Target, a bacterial ParE-like toxin domain-containing protein: MISHTTDRFRKALKELPDHIQHQAKVAFELWKKNPYHPSLRFKQIHSSKPIYSVRIGRGYRAIGVQEDEVMIWFWIGSHADYDKLITQI

Starting antibody Fv: VH: QVQLVQSGAEVKKPGASVKLSCKASGFTSNRLIISWVRQAPGQGLEWMGEIIFKSGKTNYAQKFQGRVTITADTSTSTAYMELSSLRSEDTAVYYCARVLRFPIIFPPPHYINSFSSWGQGTLVTVSS VL: DIQMTQSPSSLSASVGDKVTITCHASQGINDNLAWYQQKPGKAPKPLIYASTFKASGVPSRFSGGGSGADYTLTISSLQPEDFATYYCQQGYNFPFTFGQGTKVEIK

Structure prediction before any mutation:
């Protein structure tokens, strides 16, 4: 599984607390090895498009799009912001 | 790994039509999208159009609108491209290519597109 | 249509040289830029997509960069097997369009 991040994602990540940035690295390395590891809560969040989320620590989530063996992470934010976002899609 | 195998070379006279095939295998998604791209001898690459297998929706380059028809047979995972009213300028190698398309849903919604796999190419020669 | 212009059209370089090929789009394409390598008689081979993402199996000496309307492909240390023509392609708007190609010759 190959993983990439967008510029917008990287900007958002940089604005988060340092410990969350570290937890994101750990989560992405774990996702590369085992995307179905229970701690990741990896799941599809769009009914028809290949859009997925993973848990980052206790209070954050990241969203990506998958085609073939490639994931592009394009969003990261607090779980509160994530909850608001997924009710709109 | 997506693999694309194309039909063999064709020799045609001006005014005829040609129909090429492209069989896909090794894909893991029902979101197969096939483009047709041609390359005249010694020239660059030119996109002709695409088909989305699931919906049958096509998109064509304006230059070929009215002359090109792209179809798909989902039961055999095969795309077809038919080019009518052939001219000598249509002499080229015709490639099918699998479109790698990422739907980005925020903000604003858009796609990232590239050609992740290519068929071996089919030479079409148009001569009198 | 978005016009893609590559520079240079051709170049000759020695093994070990750093090679940079540029690609200019007639409008911004939001990193929707791919690079392909084509050897004579062969289909194009994907190298880079989304401006900077390496395709599977592509050697580390290949890298992509740029943003907006201006993009680059860099080969950090040219190898004999890198003799080929390189094409950029925008995937931002239909019709998808390619640069005219850059032929790289090894001295």

The target site combines hydrophobic strand residues (Ile51, Val65, Val70, Ile72, Phe74) with Leu85 and Ile89 near the C-terminus. Its polar residues include acidic Glu67 and Asp68, basic Arg8 and Lys49, and His4. Binder residues are labelled heavy or light, all others belong to the target, and numbering is sequential along each chain. All structures and effects on binding come from a computer model's assessment of the interface, not from measurement.

## Step 1: heavy I105R

What does a charge at this CDR-H3 position do? I105R comes out far behind in the prediction. Heavy Ile105 sits against Ile51, Phe74 and Ile89, and the variant cannot be placed reliably. That hydrophobic patch probably offers a charge nothing to replace its contact with water.

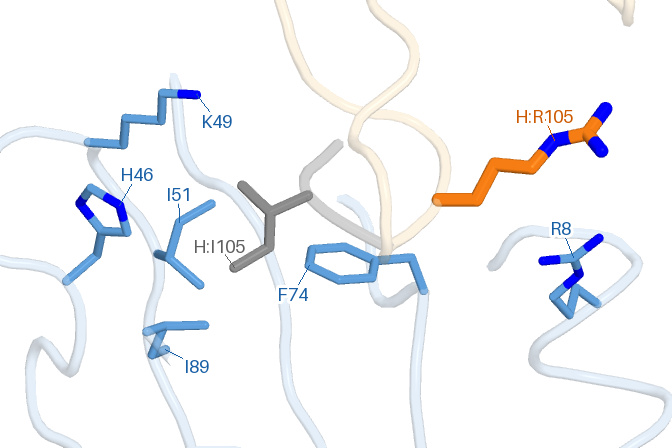
Heavy I105R overlaid on the earlier pose, with the old side chain gray, the new one orange and target residues, including Ile51, Phe74 and Ile89, blue. These views use one predicted model apiece and draw its polar contacts as dashes; the description keeps to bonds found in a majority of the models.

## Step 2: light D31K

What follows a charge reversal in CDR-L1? D31K leaves predicted binding about level and is not kept. Light Asp31 only grazes Asp7, while lysine forms a salt bridge with it, perhaps too exposed to water to add much.

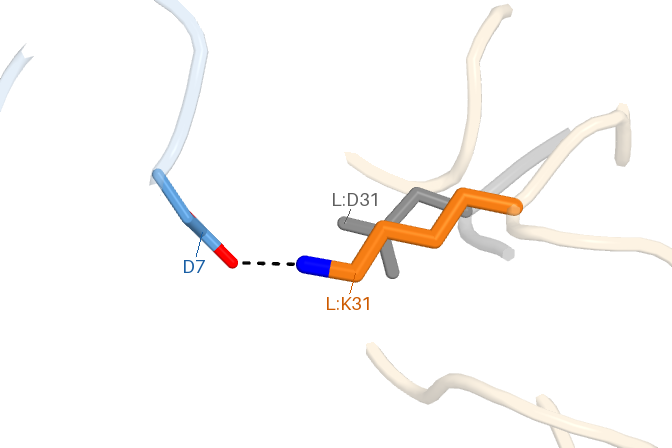
Light D31K beside target Asp7.

## Step 3: heavy R31Y

Can tyrosine replace this CDR-H1 arginine? R31Y is expected to hurt badly. Heavy Arg31 rests against Pro50 and forms a salt bridge with Glu67. The variant has no dependable pose, plausibly because tyrosine cannot supply the positive charge.

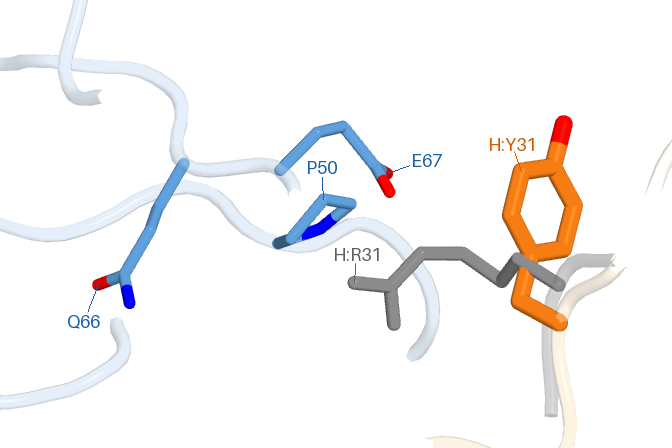
Heavy R31Y overlaid on the earlier pose near target Pro50 and Glu67.

## Step 4: light F53Q

How does a polar amide fare in CDR-L2? With F53Q, the modelled interaction gets much weaker. Light Phe53 lies against His4, Thr5 and Ile72. Glutamine may fail to replace that packing, though the variant's placement is uncertain.

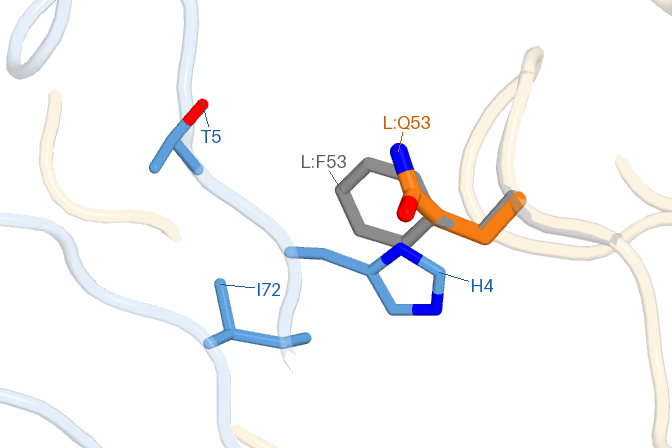
Light F53Q overlaid on the earlier pose near target His4, Thr5 and Ile72.

## Step 5: heavy S29Y + F102N

What if two heavy loops change together? S29Y + F102N is computed to be highly unfavorable, with no clear pose. Heavy Ser29 hardly reaches Glu67, whereas heavy Phe102 contacts Val65, Glu67, Val70 and Ile72. Losing that ring is the likelier cause, but neither edit is tested alone.

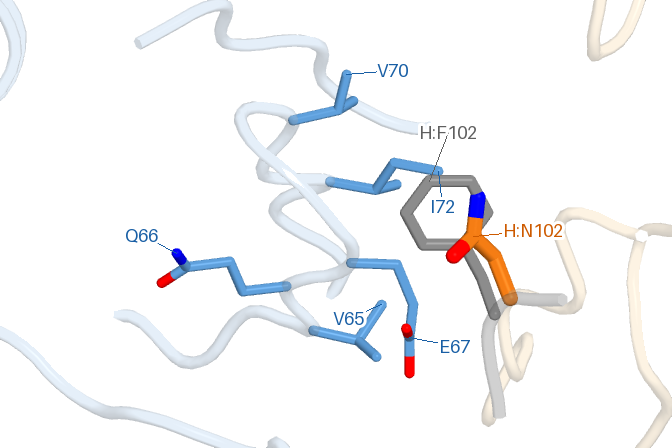
Heavy F102N overlaid on the earlier pose near target Val65, Glu67, Val70 and Ile72.

## Step 6: light F53W

Does a larger ring suit light position 53? F53W comes out behind in the prediction, though less so than glutamine. Tryptophan may mimic some of phenylalanine's packing with His4, Thr5 and Ile72, but its pose is too uncertain to tell.

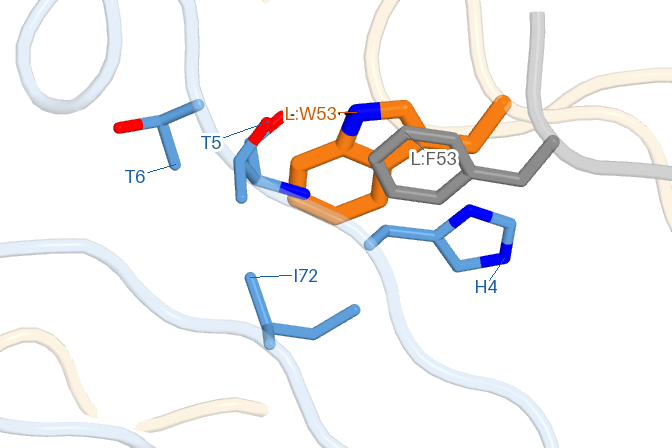
Light F53W near target His4, Thr5 and Ile72.

## Step 7: light F53L

What about leucine there? F53L makes the modelled interaction much weaker and leaves the pose unresolved. In this design, hydrophobicity alone seems insufficient to replace the flat ring against His4, Thr5 and Ile72.

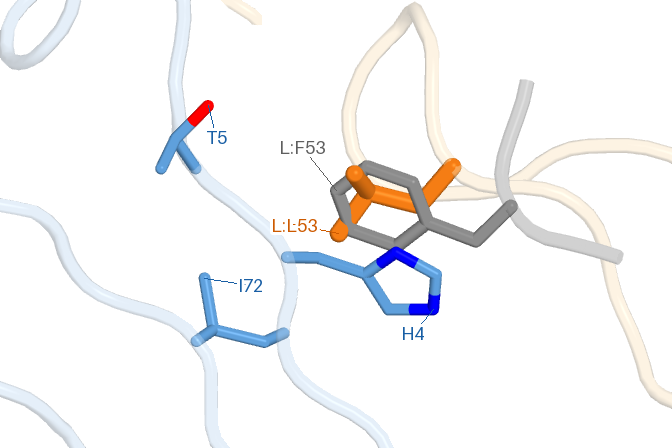
Light F53L near target His4, Thr5 and Ile72.

## Step 8: heavy Y111W

Does extra bulk matter here? Y111W makes little predicted difference and is set aside. Heavy Tyr111 brushes Lys49, while tryptophan holds no lasting target contact. A hydrogen bond appears between heavy Ser29 and Glu67, without evident benefit.

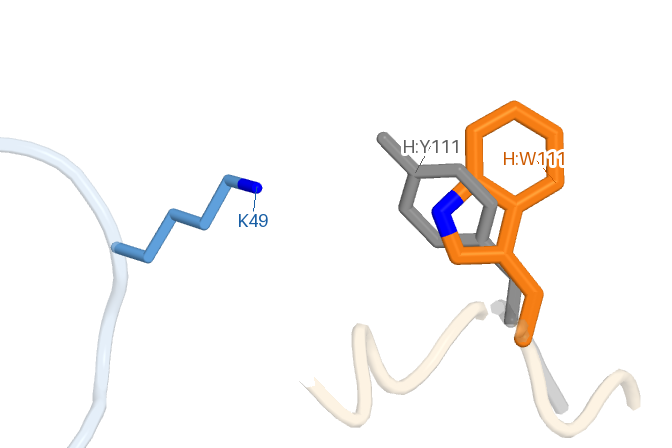
Heavy Y111W near target Lys49.

## Step 9: heavy K57T

What does removing a CDR-H2 charge do? K57T is computed to be about neutral. Neither side chain steadily engages the target, and the starting sequence remains the working design.

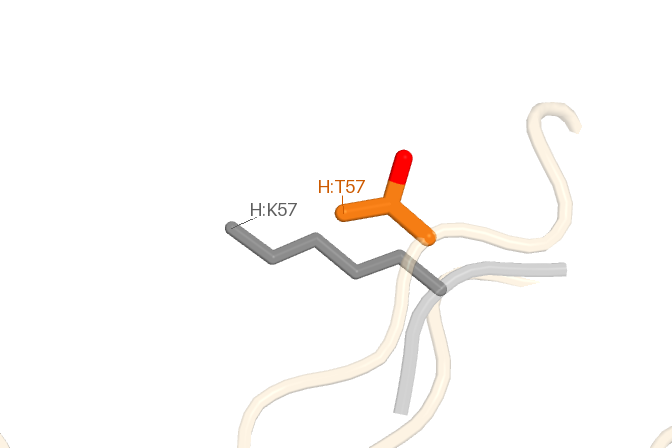
Heavy K57T, with no target residue close enough to show.

## Step 10: heavy H110Y

How does tyrosine compare with this histidine? H110Y comes out ahead in the prediction and enters the working design. Heavy His110 has no regular target partner, tyrosine merely grazes Thr6, and light Tyr49 loses its hydrogen bond to His4. These contacts do not explain the gain.

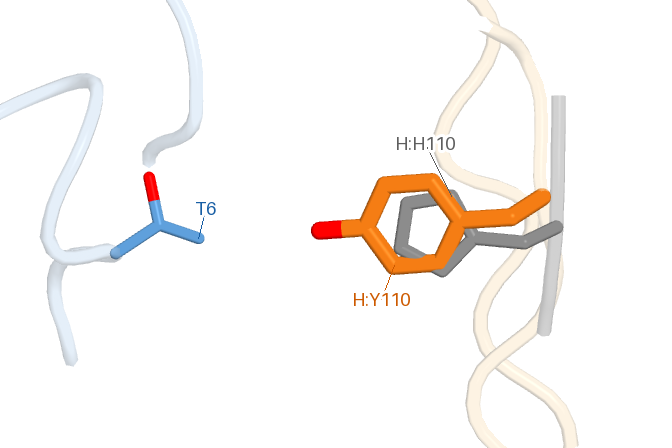
Heavy H110Y near target Thr6.

## Step 11: heavy R98N

Can asparagine serve at the base of CDR-H3? R98N is expected to hurt greatly. Heavy Arg98 forms salt bridges with Glu67 and Asp68, while the short, neutral asparagine scarcely reaches Asp68. The lost charge pairing apparently outweighs the contacts gained by light Tyr49 with His4 and light Phe53 with Thr5.

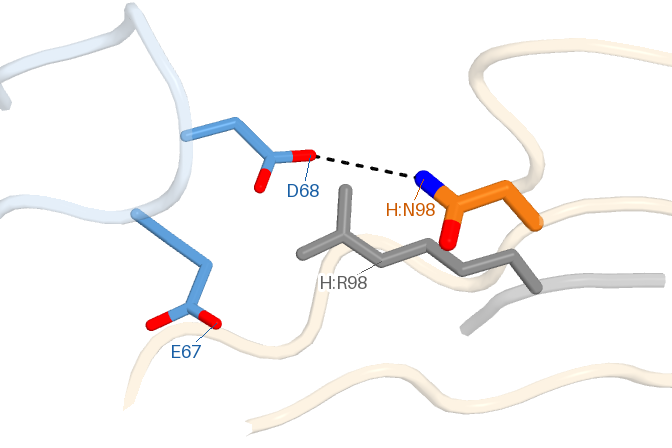
Heavy R98N near target Glu67 and Asp68.

## Step 12: heavy P108R

What happens when this proline becomes arginine? P108R is computed to be favorable and is carried forward. Heavy Pro108 just brushes Arg8, and its replacement has no stable target contact.

Elsewhere, heavy Phe106 and Pro107 settle against Arg8, and heavy Ile112 against Ile72. Heavy Pro107 loses its backbone hydrogen bond to Arg8, and heavy Arg98 its salt bridge to Glu67. The benefit may therefore be indirect, with the loop resettling once a rigid proline is gone.

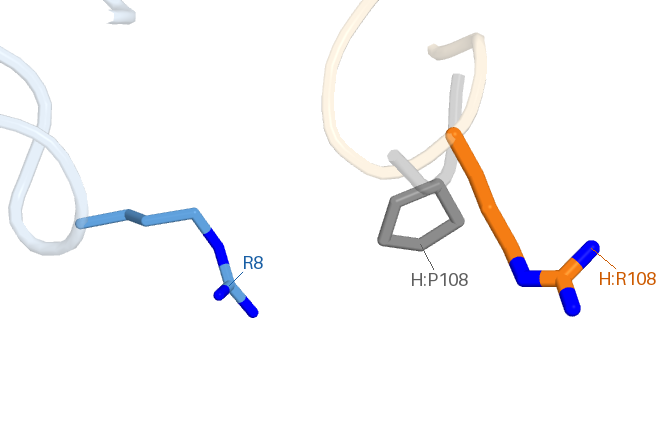
Heavy P108R near target Arg8.

## Step 13: heavy I105P

How does proline fare on the hydrophobic patch? I105P roughly ties in the prediction and is not adopted. It keeps isoleucine's contacts with Ile51 and Phe74 but loses Ile89, which heavy Phe106 picks up while leaving Arg8. Alongside I105R, this suggests that nonpolar character matters more than exact shape.

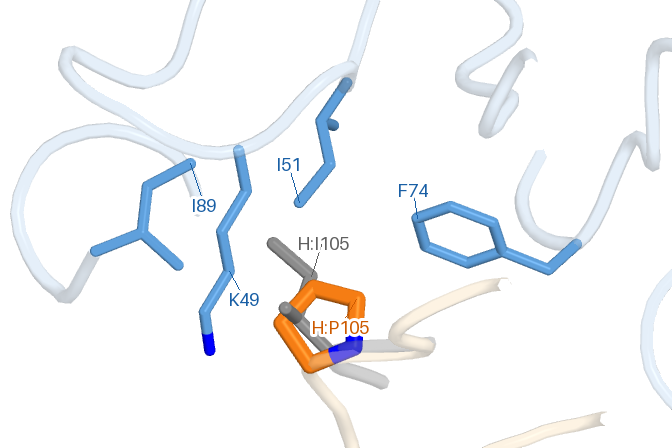
Heavy I105P near target Ile51, Phe74 and Ile89.

## Step 14: heavy F106Y

Does an added hydroxyl matter? F106Y leaves the modelled interaction much as it is, so phenylalanine stays. Both rings contact Arg8, Phe74, Trp75 and Leu85, suggesting room for the hydroxyl but little use for it.

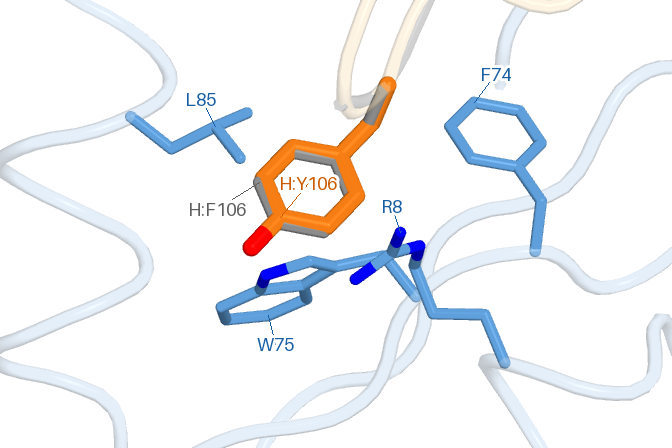
Heavy F106Y among target Arg8, Phe74, Trp75 and Leu85.

## Step 15: heavy P103D + light F53L

What comes of editing both chains? With P103D + F53L, the modelled interaction gets stronger, and both edits join the working design. Heavy Pro103 contacts Lys49 and Val65; aspartate gives up Val65 but stays against Lys49 and adds a salt bridge to it. Light Leu53 keeps only His4 of the ring's partners. Heavy Phe106 takes over Ile89 from heavy Ile105 and leaves Arg8 and Trp75.

Since F53L alone falls far behind in the earlier prediction, the salt bridge is the likelier source of the gain. However, P103D is never tested alone, and the surrounding loop has changed since step 7.

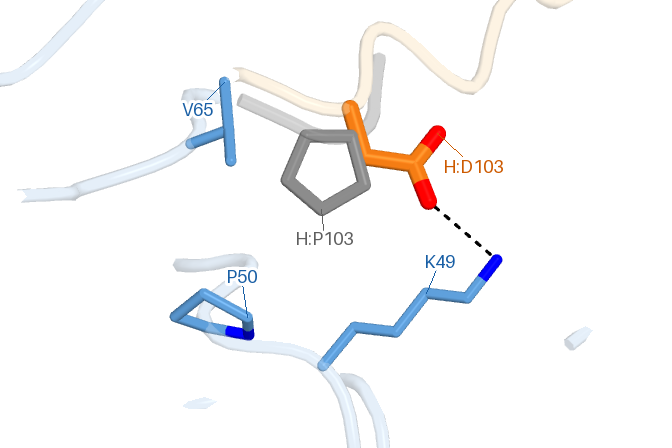
Heavy P103D near target Lys49, Pro50 and Val65.

## Step 16: heavy Y110H

What if histidine returns? Y110H is computed to change little, and tyrosine stays. The faint touch on Thr6 disappears, while heavy Phe106 regains Trp75. Tyrosine's earlier advantage seems to depend on the rest of the design.

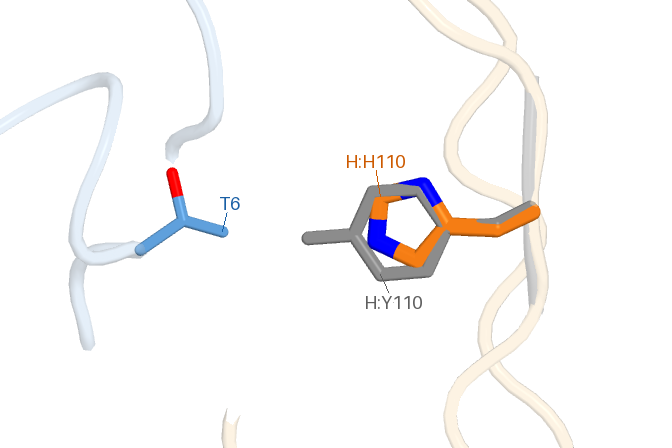
Heavy Y110H near target Thr6.

## Step 17: heavy F106V

Can a smaller side chain replace this ring? F106V comes out about even in the prediction and is not retained. Valine still contacts Phe74 and Leu85, while Ile89 passes to heavy Ile105. These neighbors appear to share the work of covering the patch.

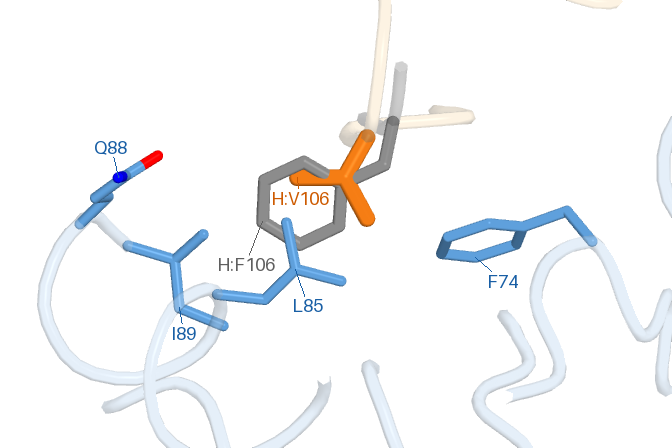
Heavy F106V near target Phe74, Leu85 and Ile89.

## Step 18: heavy P107D

How does an acid fare near Arg8? P107D is expected to hurt and is dropped. Heavy Pro107 lies against Arg8, but aspartate finds no steady partner, although heavy Ile105 regains Ile89. Proline's packing or rigidity probably matters more here than an opposite charge nearby.

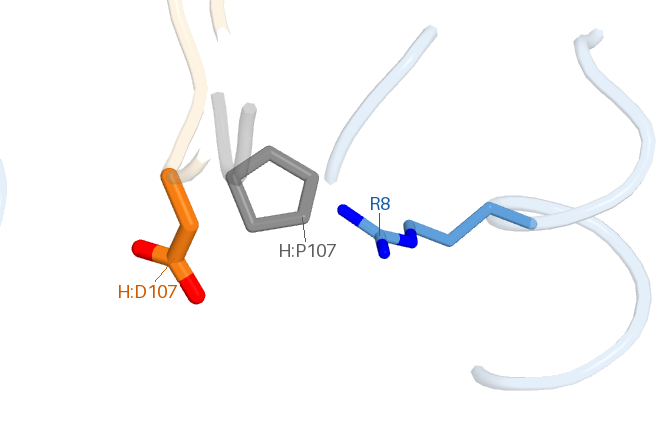
Heavy P107D near target Arg8.

## The resulting design

The best design carries heavy P103D + P108R + H110Y and light F53L, and comes out far ahead of the start, with a confidently predicted interface.

Its sequence: VH: QVQLVQSGAEVKKPGASVKLSCKASGFTSNRLIISWVRQAPGQGLEWMGEIIFKSGKTNYAQKFQGRVTITADTSTSTAYMELSSLRSEDTAVYYCARVLRFDIIFPRPYYINSFSSWGQGTLVTVSS VL: DIQMTQSPSSLSASVGDKVTITCHASQGINDNLAWYQQKPGKAPKPLIYASTLKASGVPSRFSGGGSGADYTLTISSLQPEDFATYYCQQGYNFPFTFGQGTKVEIK

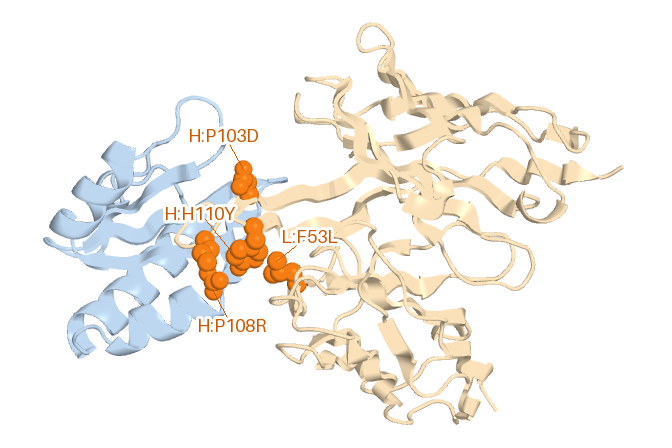
The final complex, with the target pale blue, the binder pale orange and side chains that differ from the start as orange spheres.

The predictions favor a CDR-H3 that covers the target's hydrophobic surface: heavy Phe102 against Val65, Val70 and Ile72, and heavy positions 104 to 106 around Phe74. Largely nonpolar alternatives are tolerated, including proline at heavy 105 and valine or tyrosine at heavy 106.

Around that core, they favor matched charges, with heavy Arg31 at Glu67, heavy Arg98 at Asp68 and probably heavy Asp103 at Lys49. Proline is preferred at heavy 107, and arginine over proline at heavy 108. Light 53 packs against His4, with phenylalanine preferred among single edits and leucine succeeding only in combination.

By these predictions, the changes to avoid are putting charge into the hydrophobic patch, removing the paired arginines, and placing small polar residues at light 53, heavy 107 or, probably, heavy 102.